Side-chain swaps in a nanobody against a Clostridioides difficile BlaI/MecI/CopY family regulator

Target, a BlaI/MecI/CopY family transcriptional regulator from C. difficile: MCLKKLSKLELVIMKFIWNLDIKTNSYEIIDYMKEEHNLPEKVALKTLSKLSKKRFLYVQETGKCMYYTVAIKEKAYLKLFFKRFCTFLDINSKYAFSF

Starting nanobody (numbered sequentially, without an antibody scheme): QVQLVESGGGLVQAGDSLRLSCAASGRTSDIAVVAWFRQAPGKEREFVAAIFLIFESAYYADSVRGRFTISKDNAKNTVNLRMNSLKSEDTAIYYCAAVGYENLYGPYTSRKNLYWGQGTQVTVSS

Here is the predicted structure of the unmutated complex.
Amino acid sequence: MCLKKLSKLELVIMKFIWNLDIKTNSYEIIDYMKEEHNLPEKVALKTLSKLSKKRFLYVQETGKCMYYTVAIKEKAYLKLFFKRFCTFLDINSKYAFSF
Amino acid sequence: QVQLVESGGGLVQAGDSLRLSCAASGRTSDIAVVAWFRQAPGKEREFVAAIFLIFESAYYADSVRGRFTISKDNAKNTVNLRMNSLKSEDTAIYYCAAVGYENLYGPYTSRKNLYWGQGTQVTVSS
Repeated sequence: MCLKKLSKLELVIMKFIWNLDIKTNSYEIIDYMKEEHNLPEKVALKTLSKLSKKRFLYVQETGKCMYYTVAIKEKAYLKLFFKRFCTFLDINSKYAFSF
Repeated sequence: QVQLVESGGGLVQAGDSLRLSCAASGRTSDIAVVAWFRQAPGKEREFVAAIFLIFESAYYADSVRGRFTISKDNAKNTVNLRMNSLKSEDTAIYYCAAVGYENLYGPYTSRKNLYWGQGTQVTVSS
């Protein structure tokens, strides 16, 4: 029921994975984080492990590679994020999500 | 610290369009959400629209949905509110607000990273 909070870094990685909308290997994620965010490989891998433990990602392991698929869809997390925003500003949460 | 300045307000006729801009300066990398609020004379400040920067998702109050559009302009580092089909009921001072990541991601509900502009007047005559 209760979705765990994501750090800013975890959310950046999740946004990349959500935008791909396909099964993604760790090399693709590491390359993106290094290229776009100057993030060391070790930090990216640790963050992916945290996301898997928080049940945001399913992980499939081969002997050589890890593959990730989305466990919690972006729209589900966005509803939670919007609810936190409304609570913070003490405003009514029956507003539309987009458009 | 972050500074916000609204612009684009004015006097228009019902049915007209108007574009408000919220310019942000200072340490803007920590901003998670930019929102517009408005306050009419004798009324409480009410939510109008918000854009969640990392999601690039927009939210609107029921009263403006379909008429107003919030967007960001990365080249100018502004968040804009395009207001179409204006009504006399839209007359208000419009405020831009920015909310930091710590207020939404962290355990705190602190107002430490909540920033407000000084407002811009929008007046819609019949």

All structures and outcomes below come from a structural model and are plausible predictions, untested by experiment.

1. The first candidate combines Y59S in CDR2 with P107K in CDR3. Binder Y59 rests against target L78, F82 and F97, while P107 grazes target K5. The pair is predicted to be harmless but brings no gain, so the starting sequence remains the working design. Serine keeps target F82 and picks up F99, and the lysine makes no lasting contact. The large ring at 59 appears dispensable in this setting.

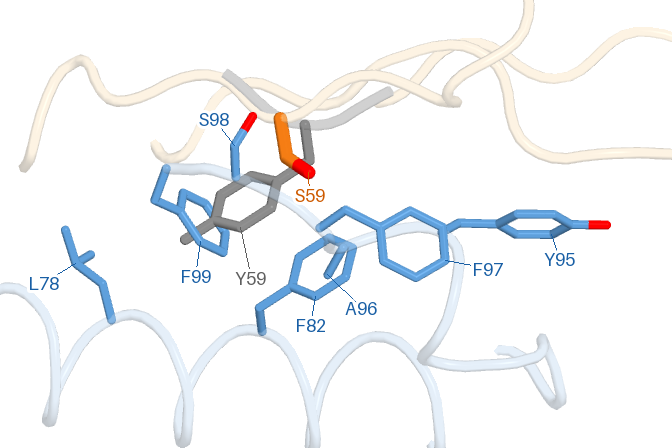
Y59S near target L78, F82, F97 and F99, with the old side chain gray, the new one orange and target residues blue. Throughout, dashed lines are the polar contacts of just the one model drawn; the text counts only contacts that most of the models share.

2. Next come V33M in CDR1 and F55M in CDR2. V33 touches target F85, and F55 lies against target L11, E74, Y77, L78 and F81. Predicted affinity is much higher, and this becomes the working design. The nanobody repositions, with M33 spanning target F81, F82 and F85, M55 meeting K15, W18, E74 and L78, and binder F52 taking over L11 and Y77. Long, flexible methionines probably fit these largely nonpolar surfaces well, though the comparison does not separate the swaps.

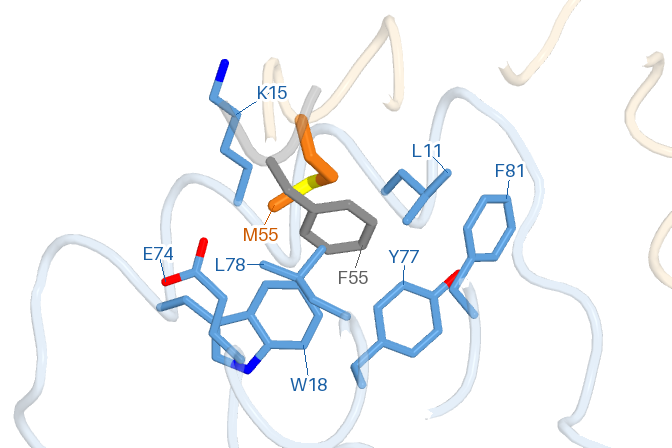
F55M among target L11, K15, W18, E74, Y77, L78 and F81.

3. Y101H and L104F both alter CDR3. Y101 contacts target K8 and L11; L104 contacts target F81 and F85, and its backbone hydrogen-bonds to R84. The candidate ranks far worse and is dropped. Histidine only brushes target K8, while phenylalanine keeps both aromatic partners but loses the hydrogen bond. The smaller ring at 101 may cover too little, or the bulkier residue at 104 may displace the loop.

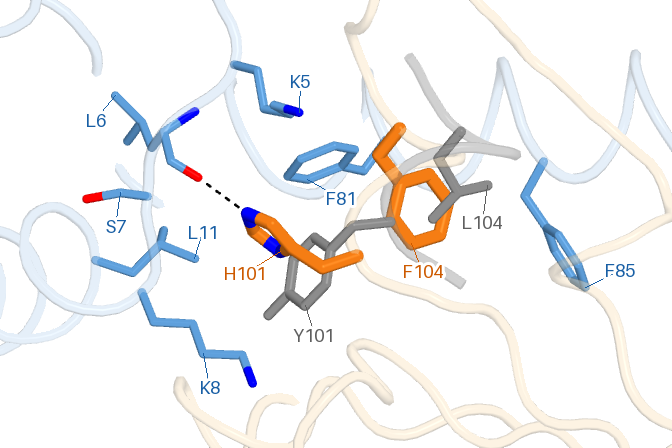
L104F and Y101H with target K8, L11, F81 and F85.

4. L114I changes a CDR3 leucine that sits against target F88 and L89. The modelled interface improves, and isoleucine joins the working design. It keeps the same partners, but binder Y101 trades target K8 for K5 and a hydrogen bond to the L6 backbone, and binder Y59 reaches target F97. Since the local contacts are unchanged, branching nearer the backbone may act by adjusting how the loop sits.

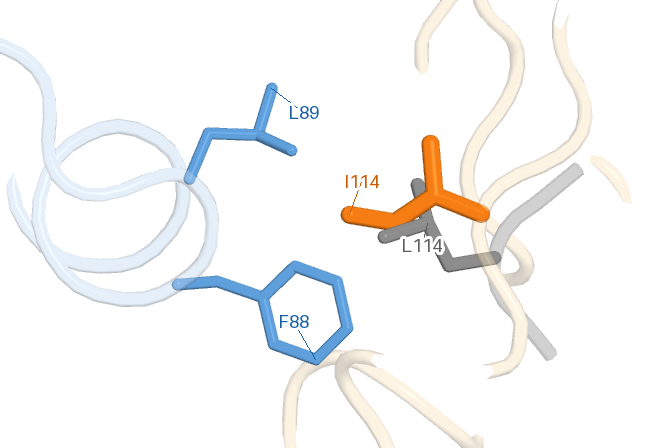
L114I beside target F88 and L89.

5. This candidate carries E102D and I114G, both in CDR3. E102 forms a salt bridge with target K5, and I114 covers target F88 and L89. The pair is predicted to be very harmful and is not kept. Both new residues make only glancing contact, and binder D30 loses its salt bridge to target K8. Aspartate is probably too short for the lysine, and glycine has no side chain to bury against the hydrophobic patch.

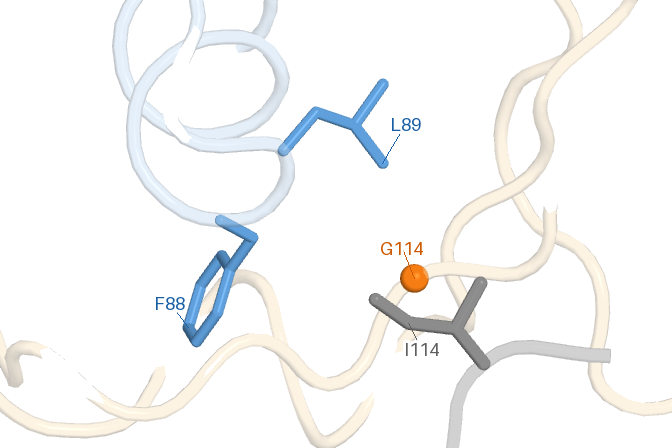
I114G beside target F88 and L89.

6. A50V and M55I are tried together in CDR2. A50 lightly touches target F82 and F85, and M55 lies among target K15, W18, E74 and L78. The result ranks far lower, leaving the working design unchanged. In an altered orientation, valine meets target F82 and F99, while isoleucine touches L11 and K15 but misses W18, E74 and L78. Extra bulk at 50 or shorter reach at 55 could be responsible.

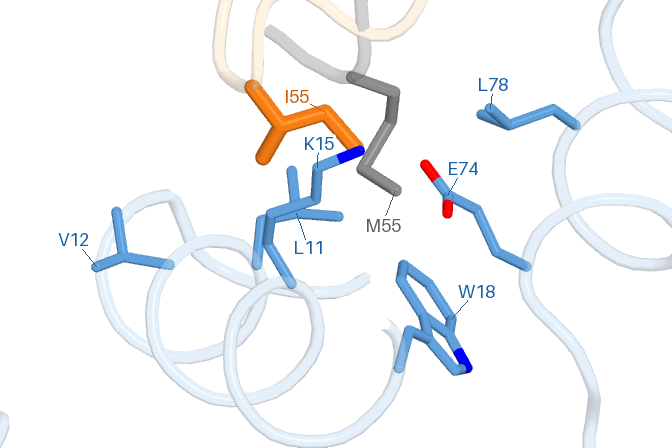
M55I with target L11, K15, W18, E74 and L78.

7. A35Y in CDR1 accompanies Y105Q in CDR3. A35 touches target F85, and Y105 spreads across target K5, F81 and R84. The modelled interface deteriorates sharply, and neither swap is retained. The new tyrosine adds target L89, but glutamine holds only K5. Losing a broad ring at 105 is a plausible cause, as is crowding where the small alanine sat.

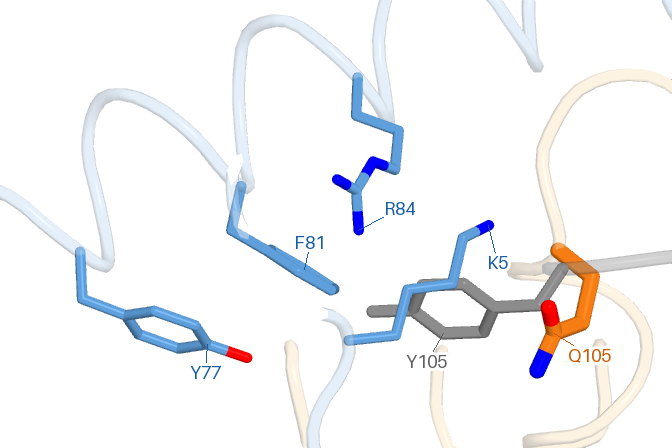
Y105Q with target K5, Y77, F81 and R84.

8. The swaps here are E56G in CDR2 and V99L in CDR3. E56 makes a salt bridge with target K15, and binder V99 contacts target F85 and F88. This candidate ranks far worse and is set aside. The model cannot place it reliably on the target, so its contacts offer no explanation. Chemically, glycine removes a charge pair and loosens the loop, while leucine needs more room than valine.

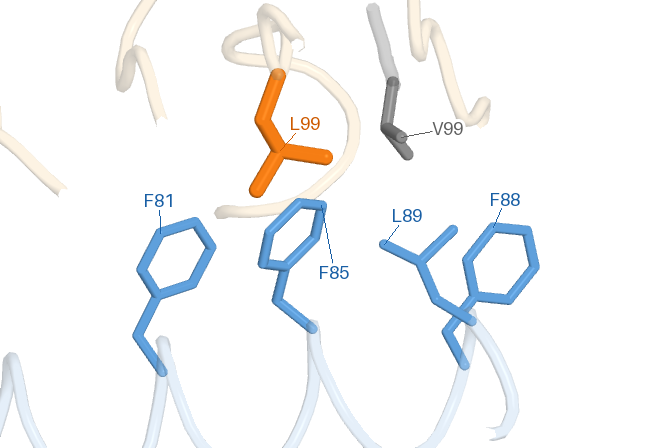
V99L with target F81, F85, F88 and L89.

9. M55Q and L104E replace two nonpolar residues. M55 contacts target K15, W18, E74 and L78; L104 contacts target F81, F85 and F88, with a backbone hydrogen bond to R84. Predicted affinity is much lower, so the working design stands. The nanobody moves, glutamine retains just target E74 and L78, and glutamate has no stable partner. Burying a charge among phenylalanines is likely costly, and the polar amide may suit target W18 poorly.

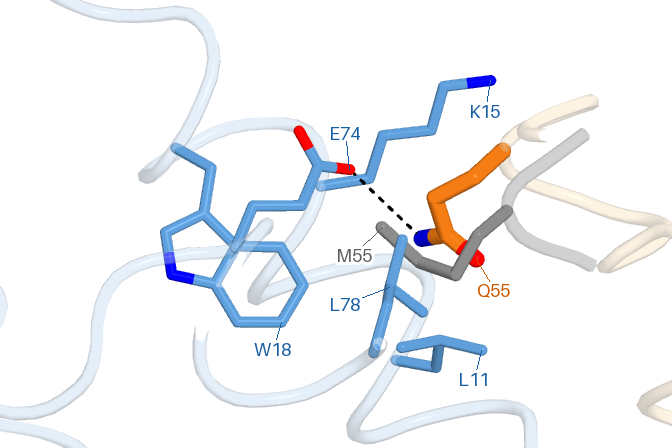
M55Q with target L11, K15, W18, E74 and L78.

10. L104I is paired with R111E in CDR3. L104 occupies the same phenylalanine cluster, while R111 leans on target F88 and hydrogen-bonds to its backbone. The candidate ranks better, and both swaps are carried forward. Isoleucine keeps target F81, F85 and the R84 hydrogen bond, whereas glutamate makes no persistent contact. The binding position changes, bringing binder I54 to target V12, Y101 to K8 and Y105 to L3. This reseating may outweigh the lost F88 contacts, but neither swap can be credited alone.

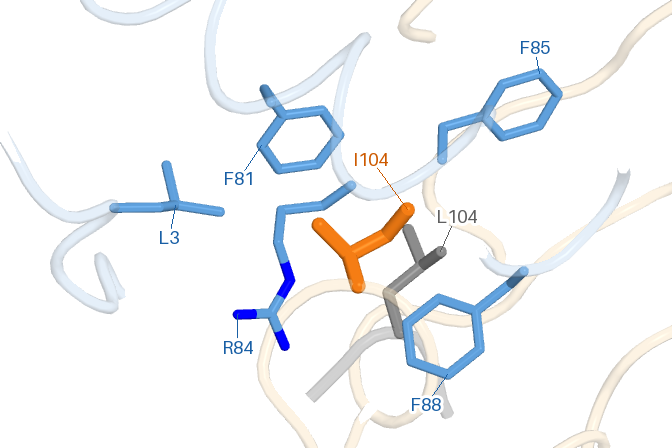
L104I with target L3, F81, R84, F85 and F88.

11. Y108D and N113A both fall in CDR3. Y108 lies against target R84 and T87, and N113 has no regular partner. Together they are predicted to be harmful, and they are discarded. Neither replacement engages the target, and the backbone of binder G106 loses its hydrogen bond to target R84. Removing the ring may leave this stretch of loop less well supported.

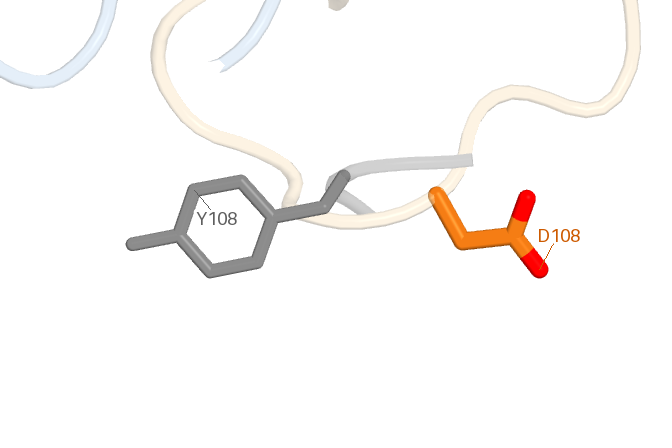
Y108D, with the old binder superimposed on the new pose and no target residue near enough to draw.

12. M33V alone restores the starting residue where methionine touches target F81 and F85. The candidate ranks far lower, and methionine stays. Valine reaches only F85, the nanobody settles differently, and binder E56 loses its salt bridge to target K15. This isolated swap shows that M33 matters in the model, probably because its length lets it span neighboring aromatic rings.

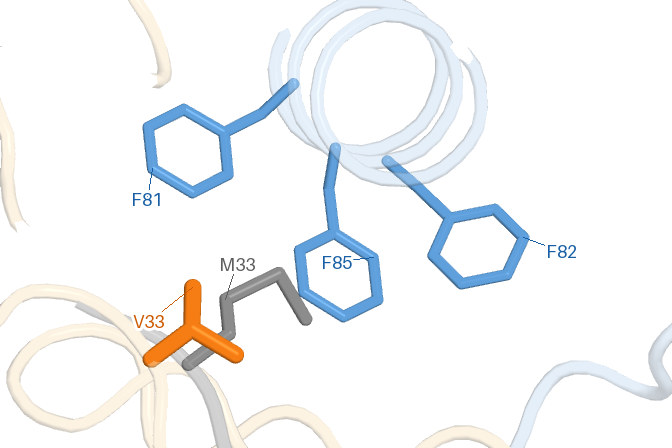
M33V with target F81, F82 and F85.

13. S29Q in CDR1 is combined with Y108D. The S29 backbone hydrogen-bonds to target K8, and Y108 contacts target R84 and T87. Predicted affinity is about unchanged, and the working design is retained. Glutamine preserves the backbone bond, and this time aspartate forms a salt bridge with target R84. That charge pair, absent in candidate 11, may compensate for the missing ring.

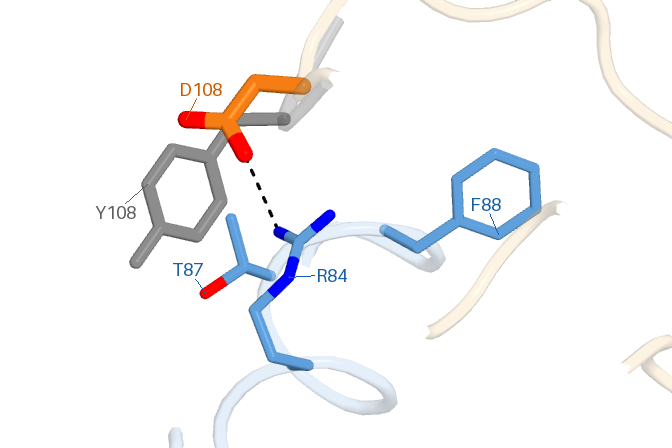
Y108D with target R84, T87 and F88.

14. G100F and N113A change two CDR3 residues that make no consistent contact with the target. The candidate ranks about level and is not adopted. Phenylalanine finds no partner, and alanine just grazes target Y95. Both positions seem tolerant, which hints that Y108D is the larger liability in candidate 11.

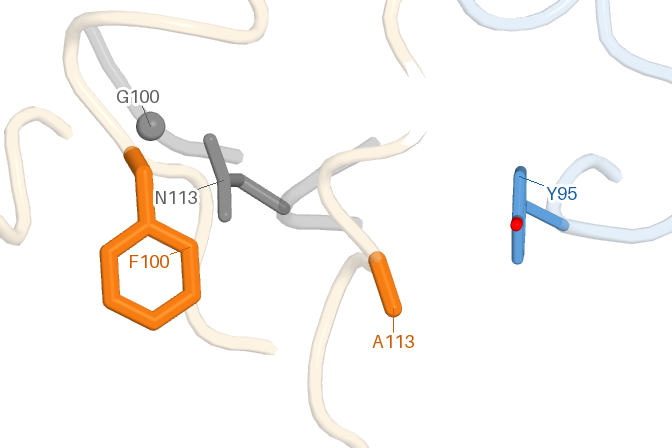
N113A and G100F, with target Y95.

15. M55F restores a starting residue alongside Y108F. M55 touches target K15, W18, E74 and L78, and Y108 touches target R84 and T87. The modelled interface deteriorates greatly, so both are rejected. In the rearranged complex, F55 trades target E74 for L11, binder F52 loses L11, and F108 moves to target F88. The rigid ring at 55 may displace F52, although the lost hydroxyl at 108 could also matter.

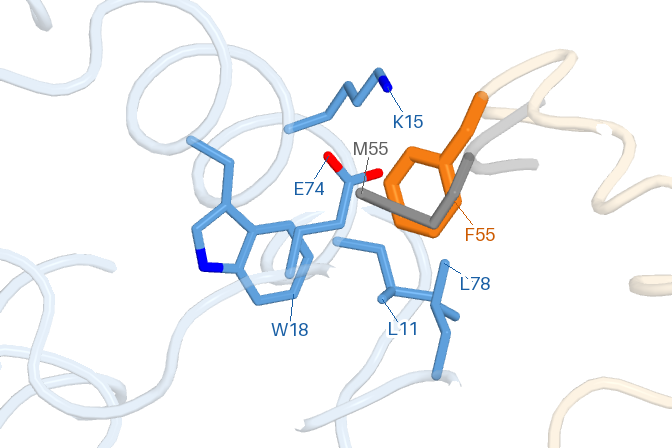
M55F with target L11, K15, W18, E74 and L78.

16. S29Q is tested alone, replacing the serine whose backbone bonds to target K8. It is predicted to be strongly harmful, and serine is kept. The bond survives, although the nanobody changes position. The contacts do not explain the loss, and the neutral result of candidate 13 cautions against treating swaps as additive.

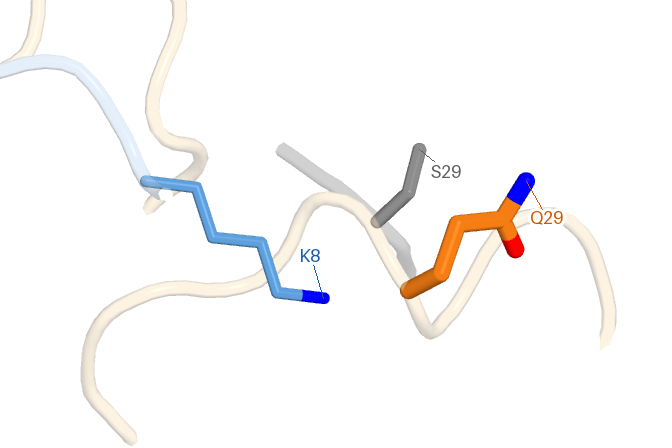
S29Q beside target K8.

17. Y59F comes with P107M. Y59 contacts target F82 and hydrogen-bonds to the L78 backbone, while P107 has no lasting partner. The pair is predicted to be harmless, without displacing the working design. Phenylalanine rests on target L78 and F82, and methionine stays unengaged. Nonpolar contact apparently substitutes for the hydrogen bond, and both positions look permissive, as in candidate 1.

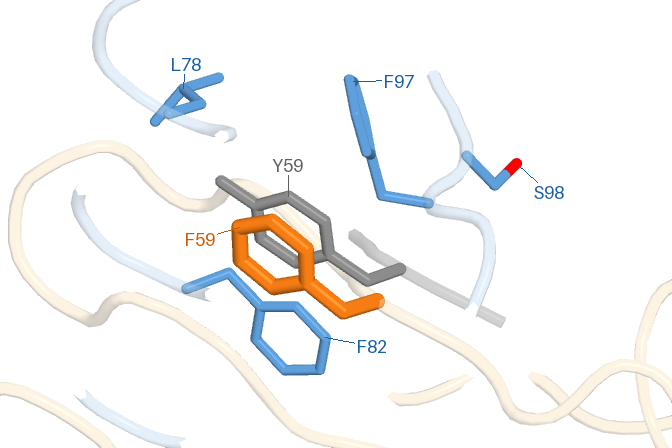
Y59F with target L78, F82, F97 and S98.

18. M55L is combined with V99L. M55 contacts target K15, W18, E74 and L78, and binder V99 touches target F85. Predicted affinity is far lower, and the swaps are not kept. The nanobody shifts, with L55 exchanging target E74 and L78 for L11 and Y77. Binder L99 keeps target F85, but I104 loses it, suggesting crowding. The branched side chain at 55 may also fit less well than methionine.

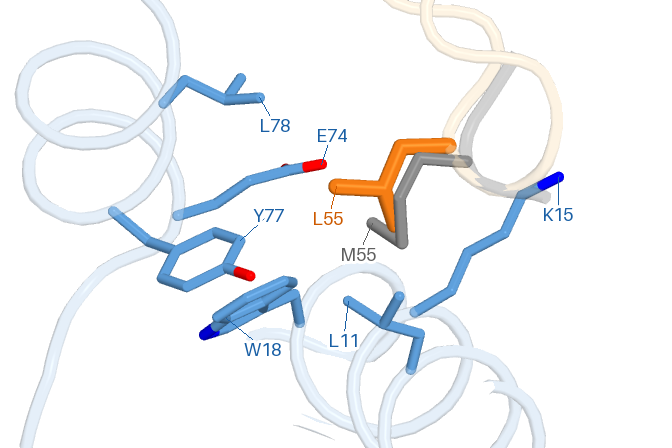
M55L with target L11, K15, W18, E74, Y77 and L78.

The best design overall is candidate 10, which carries V33M, F55M, L104I, R111E and L114I. It ranks far better than the start, and the model is confident in its interface.

Final nanobody: QVQLVESGGGLVQAGDSLRLSCAASGRTSDIAMVAWFRQAPGKEREFVAAIFLIMESAYYADSVRGRFTISKDNAKNTVNLRMNSLKSEDTAIYYCAAVGYENIYGPYTSEKNIYWGQGTQVTVSS

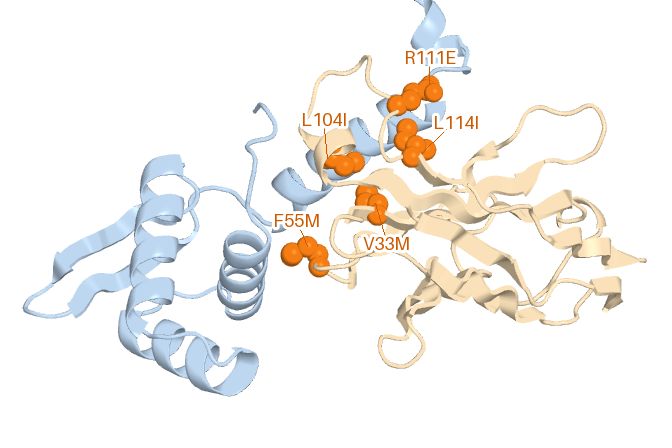
The final complex, with the target pale blue, the binder pale orange and side chains that differ from the start as orange spheres.

The predictions favor a binder that covers target F81, F82, F85, F88 and L89 with well-fitted hydrophobic side chains. Methionine at binder 33 and isoleucine at 114 have the most direct support, each from a single swap. Isoleucine at 104, small residues at 35 and 50, valine at 99, and framework F37 and F47 complete this surface.

On the adjoining target patch of L11, V12, K15, W18, E74 and L78, the model favors binder F52, I54 and a flexible, unbranched M55. Every replacement of M55 ranks far lower, although each comes with a second swap. Around the edges, binder D30 and E56 pair with target K8 and K15, and tyrosines at 101, 105 and 108 lie across nonpolar side chains and the stems of lysine or arginine.

Binder positions 59, 100, 107 and 113 appear more forgiving. The predictions argue against shortening 33 or putting glutamine alone at 29. Less certainly, because the evidence comes from paired swaps, they disfavor glycine at 56 or 114, leucine at 99, a charge or aromatic ring at 104, and loss of tyrosine at 101 or 105.